The nanobody covered a largely hydrophobic patch of a phage tail assembly protein from Candidatus Hamiltonella defensa: two short strands, the turn joining them, and the nearby helix and tail at the C-terminus. All structures and binding effects described here were computed, and none was measured in the laboratory.

Target: MKSIALSKPIKVHNETISVLDIQEPTFDQVEKFGIPFSYSERGDMRLDTRSALAYLPELAGIPRSSAQQLALHDVFVASMTLVGFF

Starting nanobody: QVKLEESGGGLVQAGGSLRLSCAASGRTSSIIHNGWFRQTPGKERELVAAINRSGTFTHYADSVKGRFTISRDNAKSTVYLQMNSLKPEDTAVYYCAASVRFGSFDYWGPGTQVTVSS

A model of the two together, with the target as the first chain:
């Protein structure tokens, strides 16, 4: 588990949260969502944004509608946290 | 910071095998991914293989899949490239590299020559 401090709070059910706790992906989640990055032939690491965004609600234990409230900066930080598990 | 040094290069006949080693020193705990690259004169450096810190994820260039295996020994801070069924087109300078953040590889070794004769 890794925690990130949000630059902008989001609403989860009746609460406003400013910290997102991101759990490590399970085998089933990796099978479902894949590897959230790839390498180019030249070795550039490229985030697979579609895959990363699919992981976030499940790994953070929040509804998709709450994840949609995340500021872009916080989406990026959460995505990099997710990549760090791999 | 992080220092990398390759070993194990040399001359080998086509069909043969070599094992490259990459020893890391310094702040090795900051490394998130290790990679092996190769470069021939007049061409851009290409990624050959990559491995994450835990060794649970690996990536290979299509041209080496099934022939090359990347692995690591965290106790020795060393990453390996086992190269089997070598072909003349595998002839290149091989570089090990390390990434301490997502995006690209930040640290590089000086390179080791691999020459595959026909």
């Amino acid at each position: 588990m890794k925690s990130i401090a949000l630059s902008k709070p989001i609403k989860v059910h009746n609460e406003t949260i400013s910290v997102l706790d991101i759990q490590e992906p399970t085998f089933d989640q990796v099978e479902k969502f894949g590897i959230p990055f790839s390498y180019s032939e030249r070795g550039d690491m490229r985030l697979d944004t579609r895959s990363a965004l699919a992981y976030l609600p499940e790994l953070a234990g929040i509804p998709r509608s709450s994840a949609q409230q995340l500021a872009l900066h916080d989406v990026f930080v959460a995505s990099m946290t997710l990549v760090g598990f791999f | 910071q992080v220092k990398l040094e390759e070993s194990g290069g040399g001359l080998v006949q086509a069909g043969g095998s070599l094992r490259l080693s990459c020893a890391a020193s310094g702040r090795t705990s900051s490394i998130i991914h290790n990679g092996w690259f190769r470069q021939t004169p007049g061409k851009e450096r290409e990624l050959v293989a990559a491995i994450n810190r835990s060794g649970t994820f690996t990536h290979y260039a299509d041209s080496v899949k099934g022939r090359f295996t990347i692995s690591r020994d965290n106790a020795k801070s060393t990453v390996y490239l086992q190269m089997n069924s070598l072909k003349p087109e595998d002839t290149a300078v091989y570089y090990c590299a390390a990434s301490v953040r997502f995006g690209s590889f930040d640290y590089w070794g000086p390179g080791t020559q691999v020459t595959v004769s026909s």

Numbering runs sequentially along each chain, with no antibody scheme. In the starting design, the first lead, binder residues His33, Leu47, Ala50, Phe57, His59 and Phe105 surrounded target Tyr39. In CDR3, Phe102 lay against target Phe37, Met45, Arg46, Leu47, Met80 and Val83. All swaps below were in the binder.

## Trial 1: CDR2 and CDR3

Ala50Tyr/Phe105Pro was expected to be a weaker binder than the starting design. Both original residues had touched target Tyr39, and Phe105 also met target Met45. The variant could not be placed reliably. Tyrosine may have crowded a space suited to alanine, or proline may have distorted CDR3.

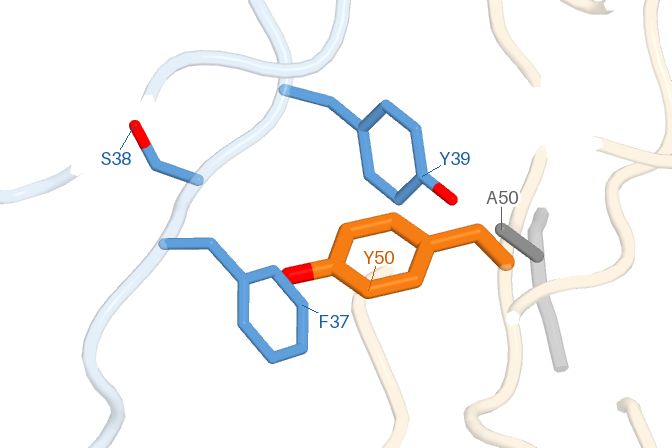
Ala50Tyr beside target Phe37, Ser38 and Tyr39, with the old side chain gray, the new one orange and target residues blue. The close-ups each come from a single predicted structure, whose polar contacts are dashed; the text counts only contacts that most of the models share.

## Trial 2: CDR2 and CDR3

With Phe57Leu/Gly103Asn, predicted affinity was lower. Phe57 had rested on target Ile35, Phe37 and Tyr39, while Gly103 made a backbone-to-backbone hydrogen bond with target Met45. No dependable binding mode emerged, leaving the blame undivided between a smaller hydrophobic group and a less flexible backbone.

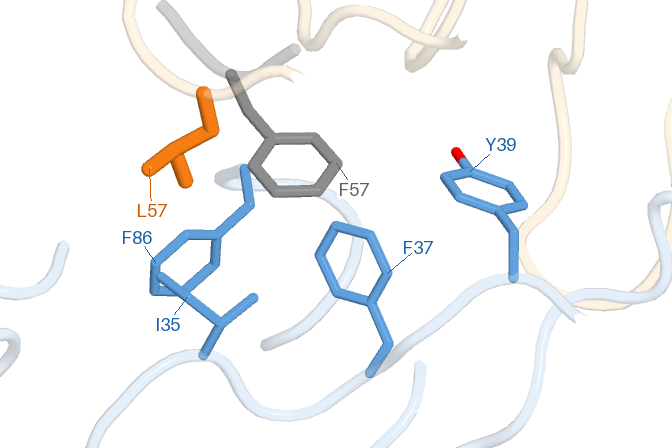
Phe57Leu with target Ile35, Phe37, Tyr39 and Phe86.

## Trial 3: the CDR3 aromatics

Phe102Asp/Phe105Gln was expected to hurt binding. The rings had covered hydrophobic target surface, Phe102 around Met45, Leu47, Met80 and Val83, and Phe105 at Tyr39 and Met45. The variant's position was uncertain, but polar replacements, especially a charged aspartate, would plausibly be costly to bury there.

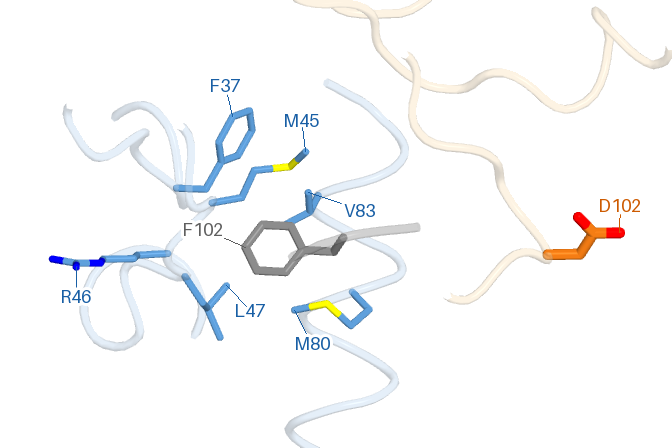
Phe102Asp, laid onto the earlier design's pose, with target Phe37, Met45, Arg46, Leu47, Met80 and Val83.

## Trial 4: positions 57 and 101

Phe57Leu/Arg101Ala left computed binding about the same, and the current lead was kept. Leu57 held on to target Ile35 but lost Phe37 and Tyr39. Position 101 only grazed target Met45 with either side chain. Leucine thus seemed tolerable at 57, which cast suspicion on Gly103Asn in trial 2.

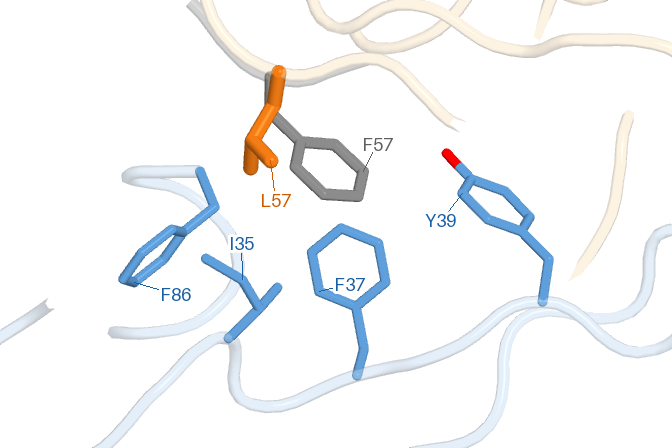
Phe57Leu near target Ile35, Phe37, Tyr39 and Phe86.

## Trial 5: both ends of CDR3

Ser99Leu/Phe105Tyr was expected to be a much stronger binder and became the current lead. Leu99 packed against target Met45, which serine had hardly reached. Tyr105 gave up Met45 but stayed on target Tyr39 and hydrogen-bonded to it.

Elsewhere, binder His33 gained packing on Tyr39 and a hydrogen bond to the target Phe86 backbone, Ser104 bonded to target Asp44, and Phe102 left target Phe37. Better burial of the methionine probably contributed, though neither swap was tested alone.

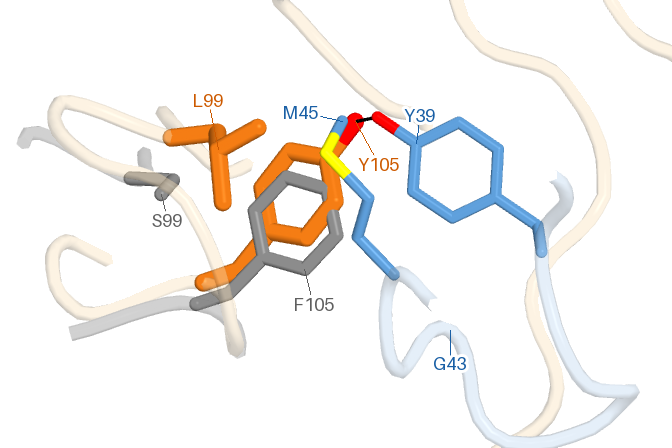
Phe105Tyr and Ser99Leu with target Tyr39, Gly43 and Met45.

## Trial 6: CDR1 and CDR2

Computed binding went down sharply with His33Arg/Ser54Ala. His33 had packed on target Phe37 and Tyr39 and hydrogen-bonded to Tyr39 and the Phe86 backbone, whereas Ser54 had no lasting target contact. Disruption at 33 seemed the likelier cause, but no trustworthy complex was available to show it.

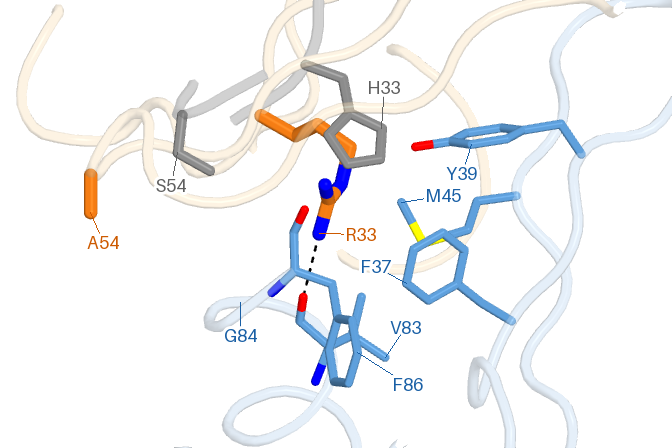
His33Arg and Ser54Ala with target Phe37, Tyr39, Met45, Val83, Gly84 and Phe86.

## Trial 7: the CDR2 tip

Arg53Ser/Ser54Ala was expected to help, and the variant became the current lead. Neither position touched the target consistently before or after, so contacts did not explain the gain. Ala54 was evidently acceptable, at least beside Ser53.

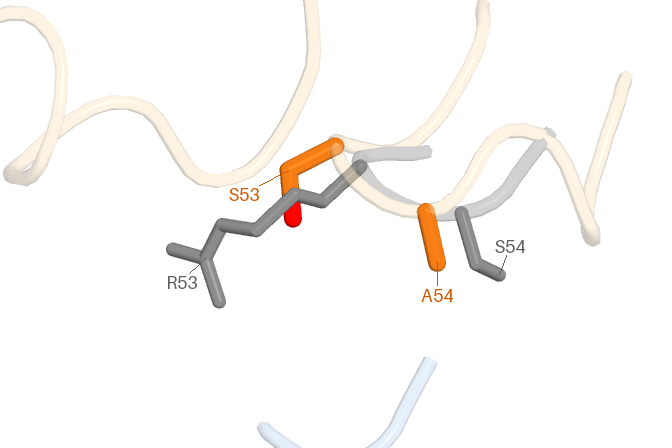
Arg53Ser and Ser54Ala, with no target residue close enough to draw.

## Trial 8: CDR1 and CDR3

Predicted affinity was far lower for His33Val/Gly103Trp, and the model found no convincing placement. Valine could not reproduce histidine's side-chain hydrogen bonding to target Tyr39 and the Phe86 backbone. Tryptophan added great bulk where glycine had paired with the target Met45 backbone. Either could have been responsible.

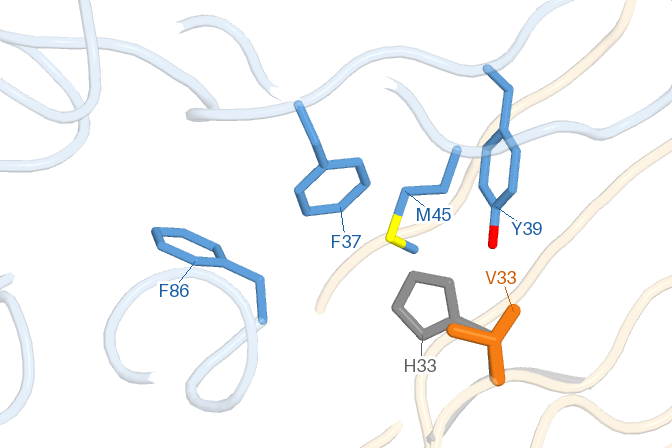
His33Val, laid onto the earlier design's pose, with target Phe37, Tyr39, Met45 and Phe86.

## Trial 9: along CDR3

Leu99Ala/Ser104Arg/Tyr105Phe was expected to be a weaker binder. Ala99 scarcely reached target Met45. Arg104 replaced serine's hydrogen bond to target Asp44 with a salt bridge, and Phe105 traded its bond to target Tyr39 for packing on Met45, while still touching Tyr39. Binder His33 also lost its packing on Tyr39, although Phe57 and Phe102 regained contacts. The salt bridge apparently could not offset the losses.

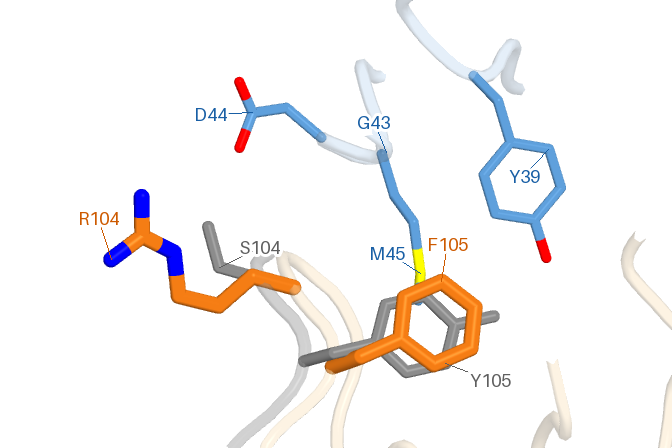
Tyr105Phe and Ser104Arg with target Tyr39, Gly43, Asp44 and Met45.

## Trial 10: positions 33 and 57

His33Val/Phe57Glu was expected to hurt badly. It removed the hydrogen-bonding side chain at 33 and put a charge where Phe57 had lain on target Ile35 and Phe37. Both changes looked chemically ill-suited, though the resulting complex was too uncertain to interpret.

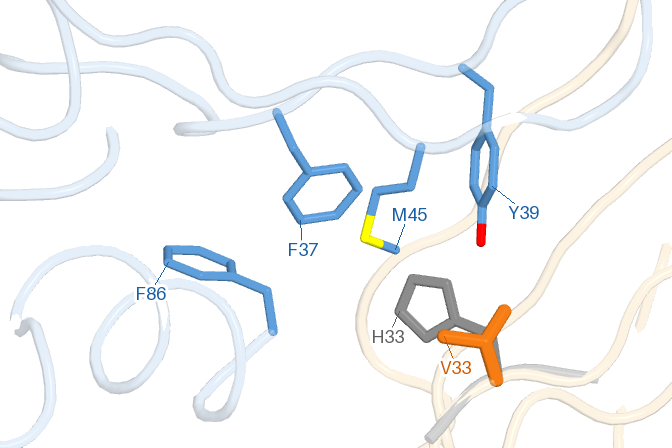
His33Val on the earlier design's pose, beside target Phe37, Tyr39, Met45 and Phe86.

## Trial 11: mid-CDR3

With Gly103Ile/Ser104Arg, computed binding went down. Ile103 lost the backbone bond to target Met45 and packed on target Phe76 and Met80 instead, while Arg104 lost touch with target Asp44. Binder Ile32 reached target Met80 and Val83, His33 lost its bond to target Phe86, and Asn52 switched from the Phe86 backbone to that of Phe85. The nanobody appeared to have slid toward the helix, where new hydrophobic contacts did not compensate.

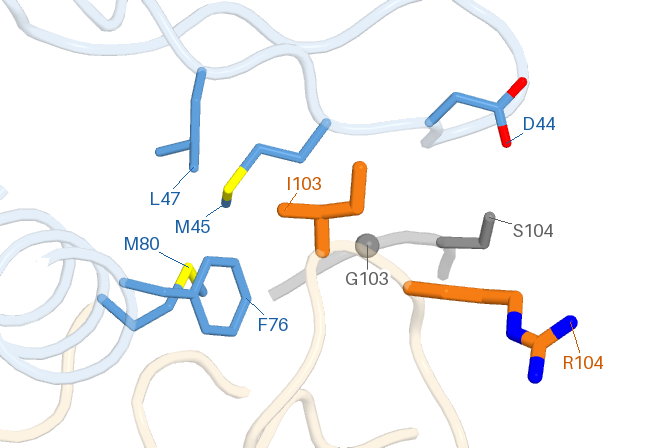
Gly103Ile and Ser104Arg with target Asp44, Met45, Leu47, Phe76 and Met80.

## Trial 12: CDR2 and CDR3

Asn52Arg/His59Arg/Gly103Thr was expected to be a far weaker binder. Asn52 had packed on target Phe86 and bonded to its backbone, His59 had touched target Tyr39, and Gly103 had paired with target Met45. The variant had no well-defined pose. Long charged side chains may have fitted poorly, and branched threonine may have hindered the backbone pairing.

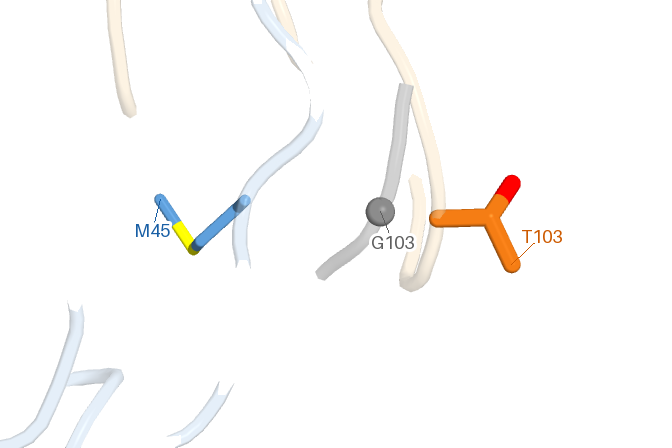
Gly103Thr, laid onto the earlier design's pose, with target Met45.

## Trial 13: all three CDRs

For His33Tyr/Ala50Ser/Phe102Gln, predicted affinity was much lower. The swaps enlarged one neighbor of target Tyr39, made another polar, and removed the ring covering target Met45, Leu47, Met80 and Val83. Without a reliable structure the cause stayed open, although a polar residue at 102 had also accompanied the decline in trial 3.

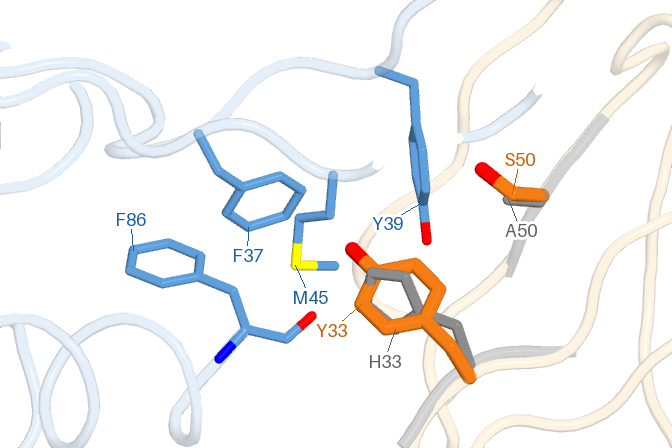
His33Tyr and Ala50Ser, laid onto the earlier design's pose, with target Phe37, Tyr39, Met45 and Phe86.

## Trial 14: all three CDRs

Computed binding went up with His33Arg/Thr56Ser/Tyr105Phe, which became the current lead. Arg33 kept the hydrogen bonds to target Tyr39 and the Phe86 backbone, but packed on target Met45 in place of Phe37 and Tyr39. Phe105 lost its hydrogen bond and lay on target Tyr39 and Gly43. Position 56 stayed off the target, and binder Phe57 gained target Phe86.

Arginine's hydrocarbon stem and polar tip plausibly suited this mixed site. In trial 6 it had been accompanied by Arg53, Thr56 and Tyr105, so its value seemed to depend on context.

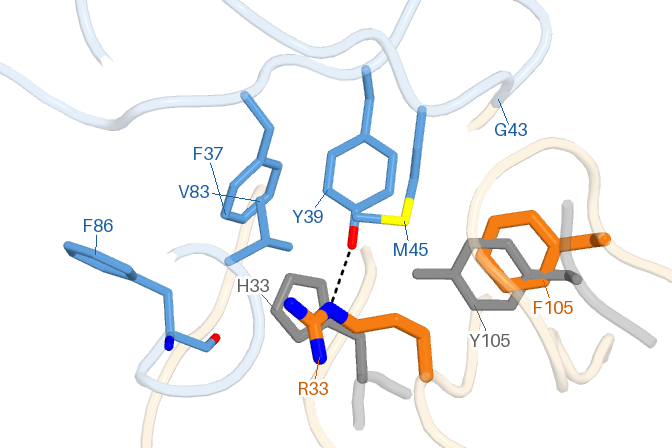
His33Arg and Tyr105Phe with target Phe37, Tyr39, Gly43, Met45, Val83 and Phe86.

## Trial 15: positions 33, 59 and 104

Arg33Leu/His59Pro/Ser104Phe was expected to hurt severely, and no credible complex was obtained. The new side chains could not supply the hydrogen bonds from Arg33 to target Tyr39 and Phe86, or from Ser104 to target Asp44. Proline may also have disturbed the strand that held His59 against Tyr39.

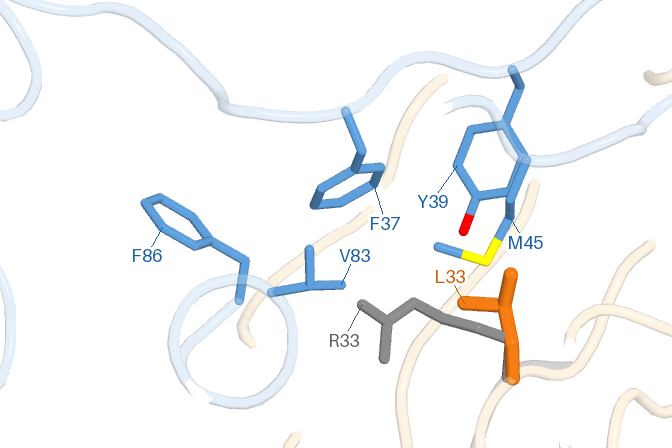
Arg33Leu, laid onto the earlier design's pose, with target Phe37, Tyr39, Met45, Val83 and Phe86.

## Trial 16: CDR1 and CDR3

Predicted affinity was far lower with Ile32Lys/Arg33His/Leu99Ser. Position 32, previously off the target, merely brushed its Gly84. His33 packed on target Phe37 and Met45 and bonded to Tyr39 but not Phe86, while Ser99 all but lost Met45. Binder Phe102 traded target Leu47 for Phe37, and Asn52 stopped packing on Phe86. Since histidine had served in earlier leads, shrinking Leu99 was a plausible cause, though Lys32 could not be excluded.

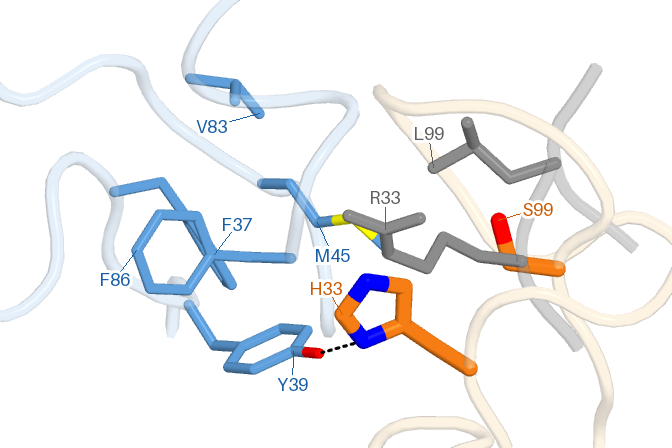
Arg33His and Leu99Ser with target Phe37, Tyr39, Met45, Val83 and Phe86.

## What the predictions favor

The best design came from trial 14 and carried His33Arg/Arg53Ser/Ser54Ala/Thr56Ser/Ser99Leu, with position 105 back at phenylalanine. It was expected to be a much stronger binder than the start, with moderate confidence in the modelled interface.

Final nanobody: QVKLEESGGGLVQAGGSLRLSCAASGRTSSIIRNGWFRQTPGKERELVAAINSAGSFTHYADSVKGRFTISRDNAKSTVYLQMNSLKPEDTAVYYCAALVRFGSFDYWGPGTQVTVSS

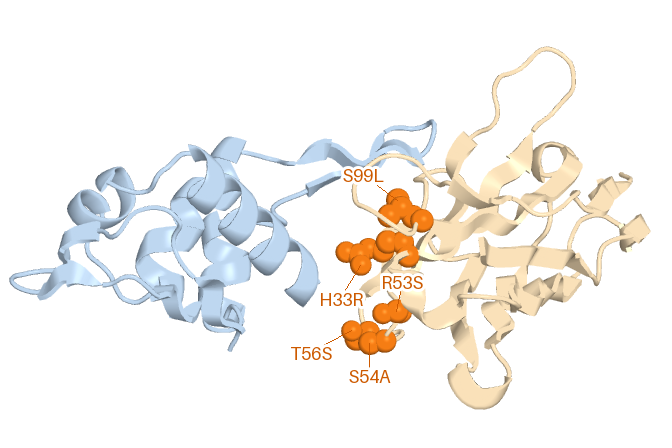
The final complex, with the target pale blue, the binder pale orange and side chains that differ from the start as orange spheres.

The predictions favored hydrophobic cover around target Met45, from leucine at binder position 99 and phenylalanine at 102, with Gly103 pairing to its backbone. Target Tyr39 was best served by phenylalanine or tyrosine at 105, a small Ala50, His59, and a hydrogen-bonding residue at 33: histidine or, in a suitable context, arginine. Phenylalanine or leucine at 57 suited target Ile35. At the edges, binder Asn52 held target Phe86 and Ser104 held target Asp44. Framework Phe37, Glu44 and Leu47, never varied, gripped the target turn from Glu41 to Gly43.

Because swaps always came in combination, the warnings apply to whole variants. The predictions disfavored those with polar residues at 102, a charge at 57, small residues at 99, valine, leucine or tyrosine at 33, bulky residues at 50 or 104, or any tested replacement for Asn52, His59 or Gly103.